Mutating a minibinder against a DUF7683 protein

The target was a DUF7683 domain-containing protein from Cyanophyceae.

Target sequence: MQDICLELTWYAKEGDQFIGETVLKEVDLAKLRNLLNLPPDDPISYIHPIKEAHASFLQGFTNIKIDLSEYDYFIERAV

Starting binder sequence: MKFSKEERELAKNIAMFVLGIKDPELAERFIDYLEEEDPALFEQVLSVIEKYGDKLKIIKRAIGKRLAKKFEEFLESQ

Co-folded model of the target and the binder:
Amino acid sequence: MQDICLELTWYAKEGDQFIGETVLKEVDLAKLRNLLNLPPDDPISYIHPIKEAHASFLQGFTNIKIDLSEYDYFIERAV
Amino acid sequence: MKFSKEERELAKNIAMFVLGIKDPELAERFIDYLEEEDPALFEQVLSVIEKYGDKLKIIKRAIGKRLAKKFEEFLESQ
């Protein structure tokens, strides 16, 4: 089973300022693909914006508090 | 106004890096969309490339949110 490393990035909602990035490991890719409306074997080959349902799921894989009211978040393959 | 082949290739390569796009054909279609629908953002991409050259992470930090939001619009338009 091949793990894809993912990167979460986030920006201020106002002024487009970059705030942070972190690598996520061991994300349940089957569930993520489903939440992103992607095929079960999709390689996640571009950046995706994070909505409420995604945020609730991703919160379990990082110590970073995901707060969609404060920041805009995106997920993509690391590297 | 149309952009040169060189400008389009630069913008395409930066978009692929910034947006994590692995498929060059998808990136090409996005650049076509950007040139047609938001040439001001296209110019801003070129300006950031000119300012920062090959400092790709700085470029991503500078234009990443705006480019990602435009890419979402592009995907929804397909």
């Amino acid at each position: 089973m091949q793990d894809i490393c993912l990167e979460l990035t986030w920006y201020a909602k106002e002024g487009d300022q970059f705030i942070g990035e972190t690598v996520l490991k061991e994300v349940d890719l089957a569930k993520l693909r489903n939440l992103l409306n992607l095929p079960p074997d999709d390689p996640i080959s571009y950046i995706h914006p994070i909505k409420e349902a995604h945020a609730s799921f991703l919160q379990g894989f990082t110590n970073i508090k995901i707060d969609l009211s404060e920041y805009d978040y995106f997920i993509e393959r690391a590297v | 106004m149309k952009f040169s082949k060189e400008e389009r290739e630069l913008a395409k390569n930066i978009a692929m890096f910034v947006l994590g796009i692995k498929d060059p054909e998808l990136a090409e279609r996005f650049i076509d969309y950007l040139e047609e629908e938001d040439p001001a953002l296209f110019e801003q991409v070129l300006s950031v490339i000119e300012k920062y050259g090959d400092k790709l992470k700085i470029i991503k930090r500078a234009i990443g949110k705006r480019l990602a939001k435009k890419f979402e619009e592009f995907l929804e338009s397909q």

All structures and binding effects here were computed rather than measured, and may be mistaken.

1. The first variant carried A68K in binder helix 4, where alanine rested against target I47 and F74. It greatly underperformed the starting sequence in silico, which remained the working design. No reliable complex emerged, plausibly because a long, charged lysine could not fit against this hydrophobic patch.

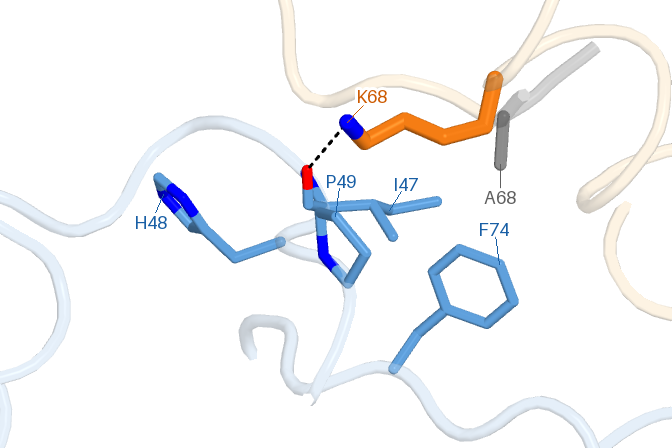
Binder mutation A68K, with the old side chain gray, the new one orange, and target I47, H48, P49 and F74 blue. Dashes in these pictures mark polar contacts in a single prediction; the discussion ignores those that don't recur across predictions.

2. A68G removed the methyl group from the same alanine, beside target I47 and F74. The variant underperformed by a wide margin in silico. Its placement was uncertain; in this sequence context, the methyl may have supplied useful packing or steadied the helix.

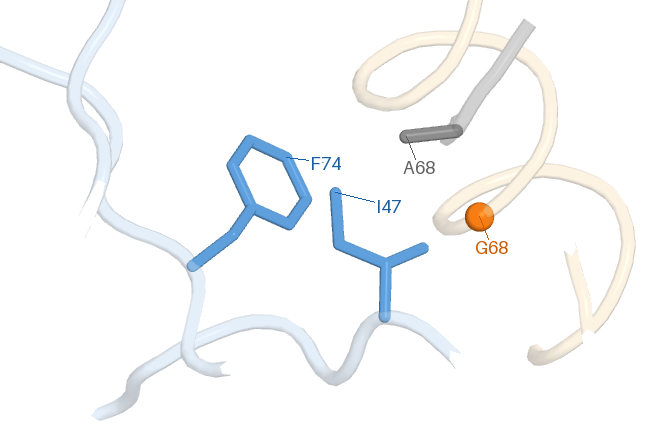
A68G beside target I47 and F74.

3. L19V in helix 1 came with K22E in the following loop. Binder L19 had packed against target I47, and binder K22 against target S45, each also hydrogen bonding backbone to backbone. The pair outperformed the start in silico and became the working design. V19 preserved the leucine's interactions, E22 kept only the packing, and binder L26 left target Y46. These contacts did not explain the gain.

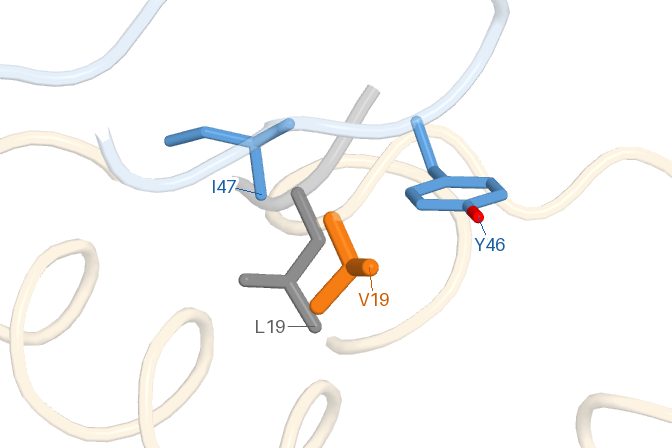
L19V near target Y46 and I47.

4. K55N changed a loop residue with no lasting target contact, while R61H replaced a helix 4 arginine that lay against target F18 and formed a salt bridge with target E21. The variant roughly matched the working design in silico and was not kept. N55 remained unengaged, and H61 retained the packing and hydrogen bonded to E21, perhaps an even trade.

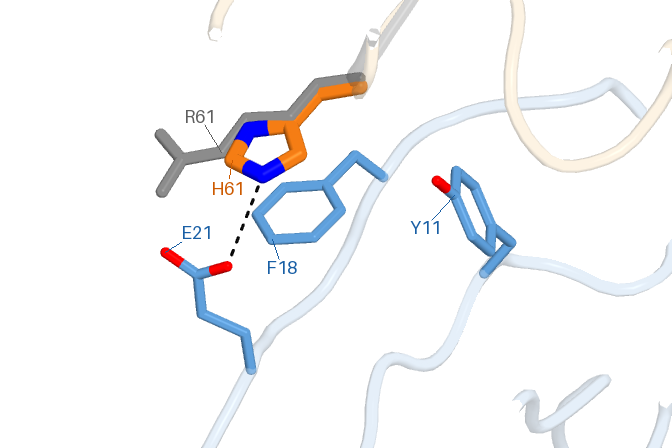
R61H with target Y11, F18 and E21.

5. G20A altered a loop glycine that grazed target S45 and Y46, and L75I a helix 4 leucine seated against that tyrosine. Together they underperformed in silico. A20 gained no contact, while I75 only brushed Y46. Isoleucine's branching near the backbone may have spoiled the fit, though either mutation could have been responsible.

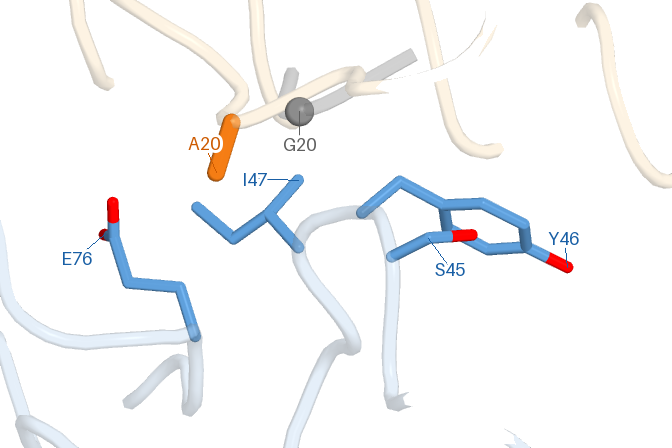
G20A among target S45, Y46, I47 and E76.

6. G20N and L75A revisited the same binder positions, by target S45 and Y46. In silico, this variant underperformed severely. It had no dependable bound arrangement, possibly because the loop needed glycine's flexibility, alanine could not reach the tyrosine, or both.

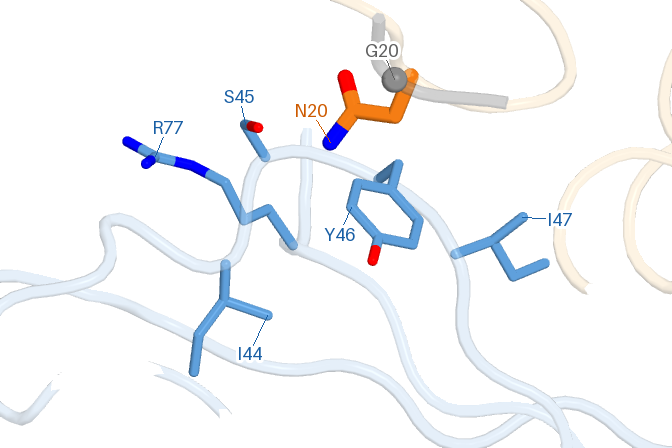
G20N near target I44, S45, Y46, I47 and R77.

7. V18I changed a helix 1 residue at the fringe of target I47, and K65E reversed a charge in helix 4. That lysine had packed among target Y11, D16, D72 and F74, formed salt bridges with both aspartates, and hydrogen bonded to the target backbone at A12 and K13. The variant heavily underperformed in silico, with no trustworthy pose. Glutamate would probably repel the aspartates, and it cannot donate those hydrogen bonds, although its effect was not isolated.

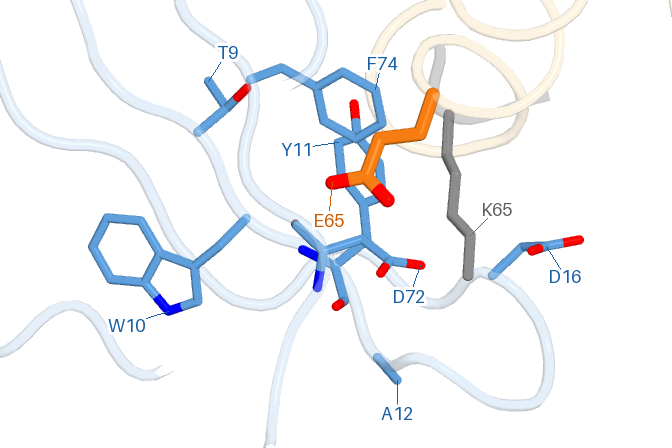
K65E laid onto the earlier design's pose, near target Y11, A12, D16, D72 and F74.

8. R61W and K65I put hydrophobic side chains where the binder had formed salt bridges to target E21, D16 and D72. The result greatly underperformed the working design in silico. The binder could not be placed reliably, suggesting that nonpolar bulk was a poor substitute for charge pairing at one or both sites.

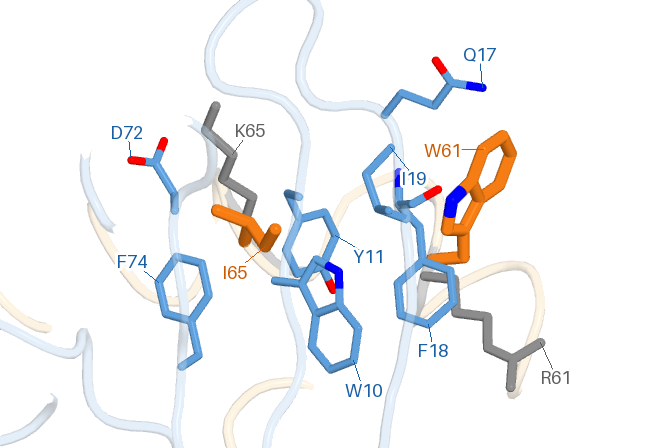
K65I and R61W laid onto the earlier design's pose, near target Y11, F18, D72 and F74.

9. G20L alone replaced the loop glycine that skimmed target S45 and Y46. It underperformed sharply in silico, even though the leucine reached target E76. The new contact did not explain the loss; the loop may have needed a shape that glycine adopts most easily.

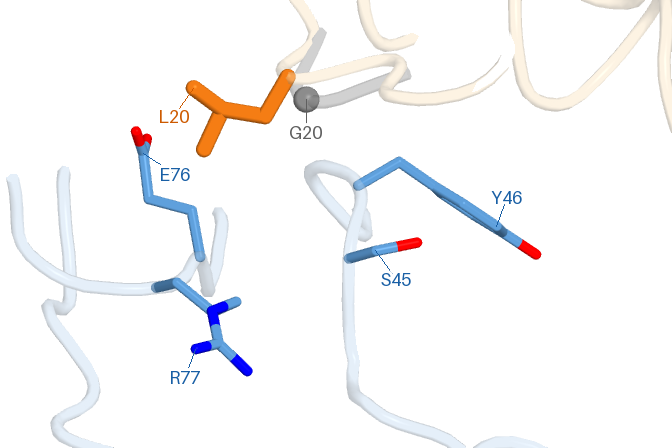
G20L with target S45, Y46, E76 and R77.

10. E22I changed the loop residue lying against target S45, while E72K replaced a helix 4 glutamate that touched target P49 and paired with target K51. This combination underperformed by a large margin in silico. No convincing complex formed. Repulsion between the new lysine and K51 was one possible cause, but E22I could have contributed.

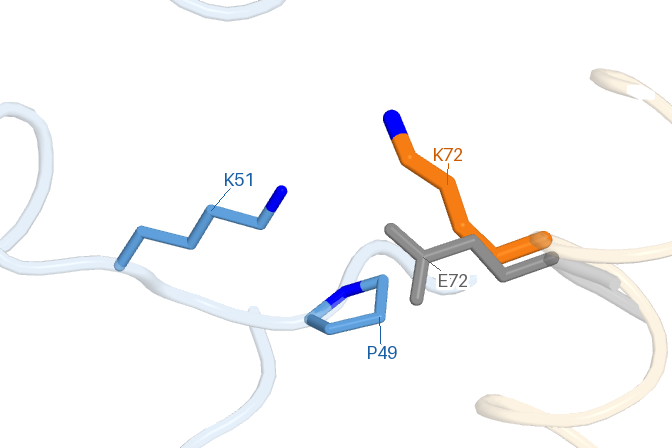
E72K beside target P49 and K51.

11. E22S shortened the binder side chain resting on target S45. The variant was about level with the working design in silico, so glutamate stayed. Serine made no persistent contact, while binder Q44 gained a hydrogen bond to target D16. Either the lost packing mattered little or the new bond offset it.

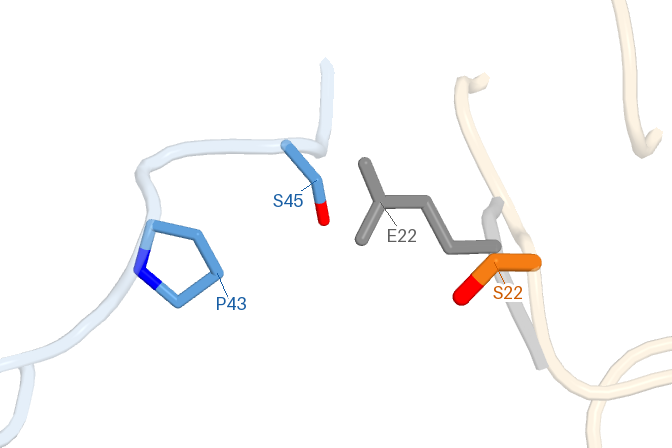
E22S near target P43 and S45.

12. L75M exchanged the helix 4 leucine on target Y46 for a more flexible side chain. In silico, it underperformed. Methionine made only glancing contact with the ring, as isoleucine had, suggesting that leucine's shape mattered beyond its hydrophobicity.

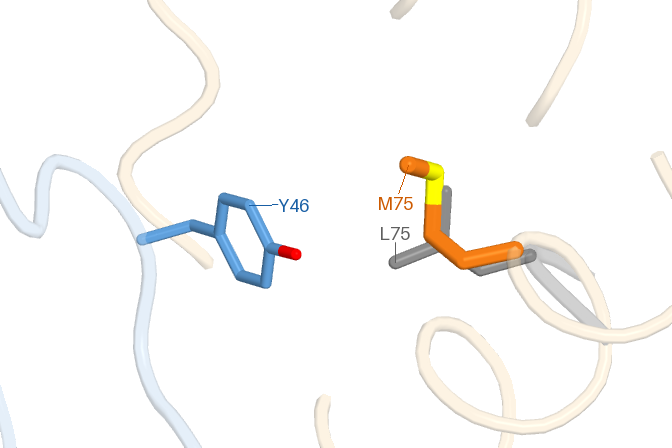
L75M beside target Y46.

13. A68G and E72A trimmed neighboring turns of helix 4, where the alanine met target I47 and F74 and the glutamate met target P49 and K51. The pair outperformed the working design in silico, and both mutations were carried forward. G68 lightly touched target I47, P49 and F74, A72 kept the proline contact without the salt bridge, and binder K69 gained packing against target D72. Since A68G alone had been very costly, its effect evidently depended on context. Perhaps shrinking both residues let the helix settle differently.

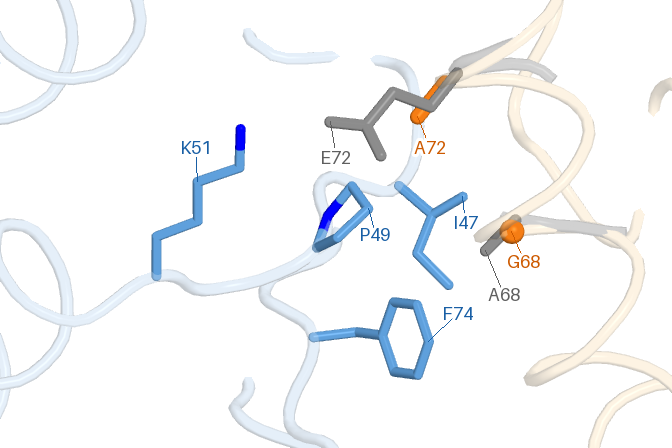
A68G and E72A with target I47, P49, K51 and F74.

14. K65L replaced the lysine that paired with target D72 and bonded to the target backbone at A12, K13 and G15, while A72L enlarged the residue on target P49. The variant strongly underperformed in silico. L65 packed against target Y11, D16 and F74 without polar bonds, and L72 spread onto target Y46 and I47. Binder K60 and K69 found salt bridges to target E7 and D16, respectively, but binder V19 lost its hold on I47. Either mutation may have shifted the binder.

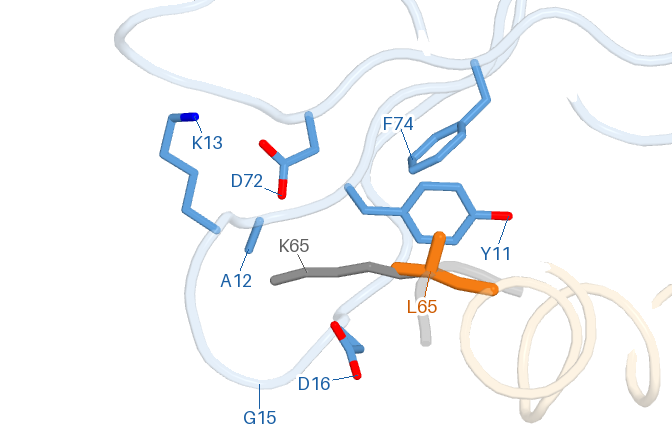
K65L among target Y11, A12, K13, G15, D16, D72 and F74.

15. K57R altered the helix 4 partner of target E21, and G68Y placed a ring where glycine skirted target I47, P49 and F74. In silico, the variant underperformed drastically and yielded no credible pose. Arginine preserved the charge, so crowding by tyrosine seemed the likelier cause, consistent with A68K.

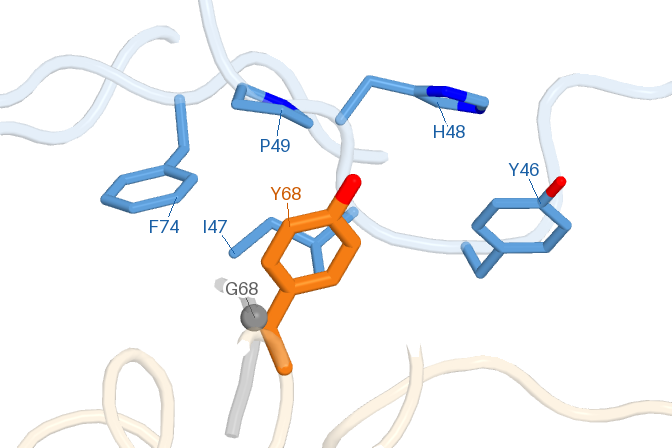
G68Y near target Y46, I47, H48, P49 and F74.

16. R61H, now alone, replaced the arginine touching target F18 and E21. It outperformed the working design in silico and was kept. Histidine stayed against F18 without the salt bridge, so a compact ring may have sufficed beside that aromatic residue. The earlier tie had involved K55N and a different background, and the contacts did not explain the difference.

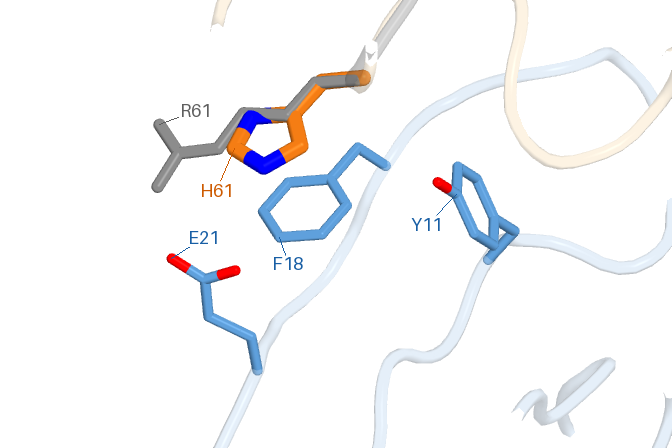
R61H beside target Y11, F18 and E21.

17. K69F changed a helix 4 lysine that lay against target D72 and F74 and formed a salt bridge with the aspartate. This variant outperformed in silico and became the working design. Phenylalanine kept the packing and extended it to target P49, probably covering enough nonpolar surface to outweigh the lost charge pair.

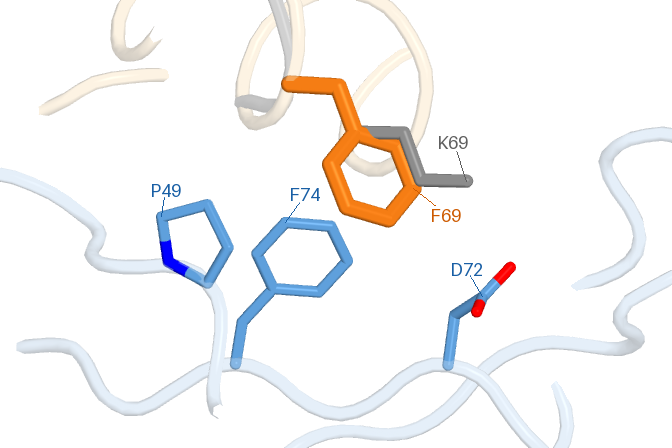
K69F with target P49, D72 and F74.

18. R66F replaced a helix 4 arginine that leaned on target D16 and paired with its charge. The mutation greatly underperformed in silico and was dropped. The ring lay against target G15 and D16, a polar loop that likely offered little in return for the salt bridge.

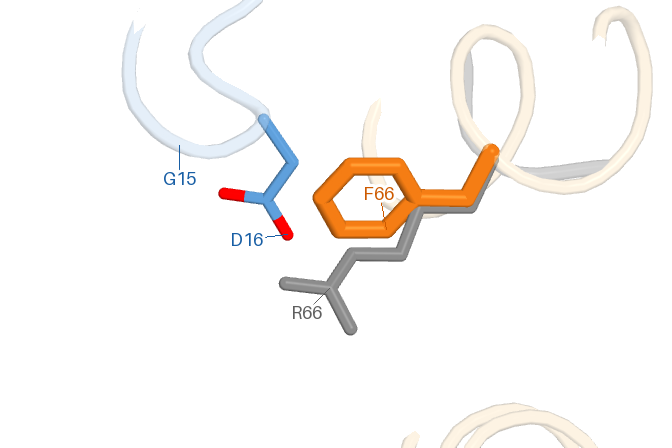
R66F near target G15 and D16.

The best design combined L19V, K22E, R61H, A68G, K69F and E72A. It far outperformed the start in silico, with a confidently predicted interface.

Final binder sequence: MKFSKEERELAKNIAMFVVGIEDPELAERFIDYLEEEDPALFEQVLSVIEKYGDKLKIIKHAIGKRLGFKFAEFLESQ

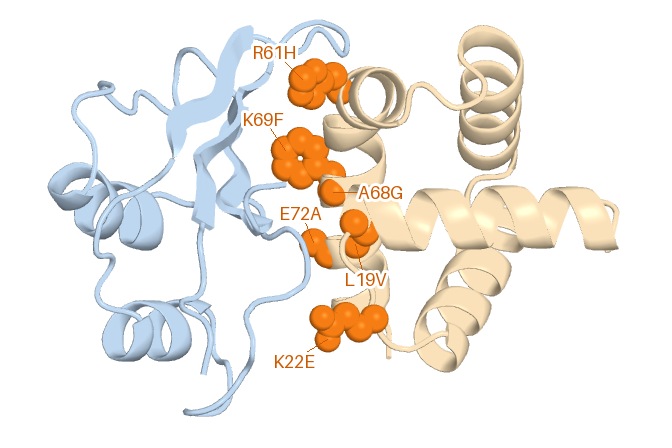
The final complex, with the target pale blue, the binder pale orange, and side chains that differ from the start as orange spheres.

The predictions favored an interface carried largely by binder helix 4, with positive charges facing the target's acids. Binder K65 paired with target D72, packed against target Y11 and F74, and bonded to the nearby loop backbone. Binder R66, K57 and K60 met target D16, E21 and E76, respectively. Rings and nonpolar side chains suited the other patches: binder H61 on target F18, binder F69 on target P49 and F74, and binder F71 and L75 on target Y46. Outside that helix, binder V19 and G20 made backbone hydrogen bonds to target I47 and S45.

On the binder, the predictions also favored keeping glycine at 20 and leucine at 75, and making 68 and 72 small together. They argued against bulk at 68 and against removing the positive charge at 66 or 65, though the latter was only tested alongside other mutations.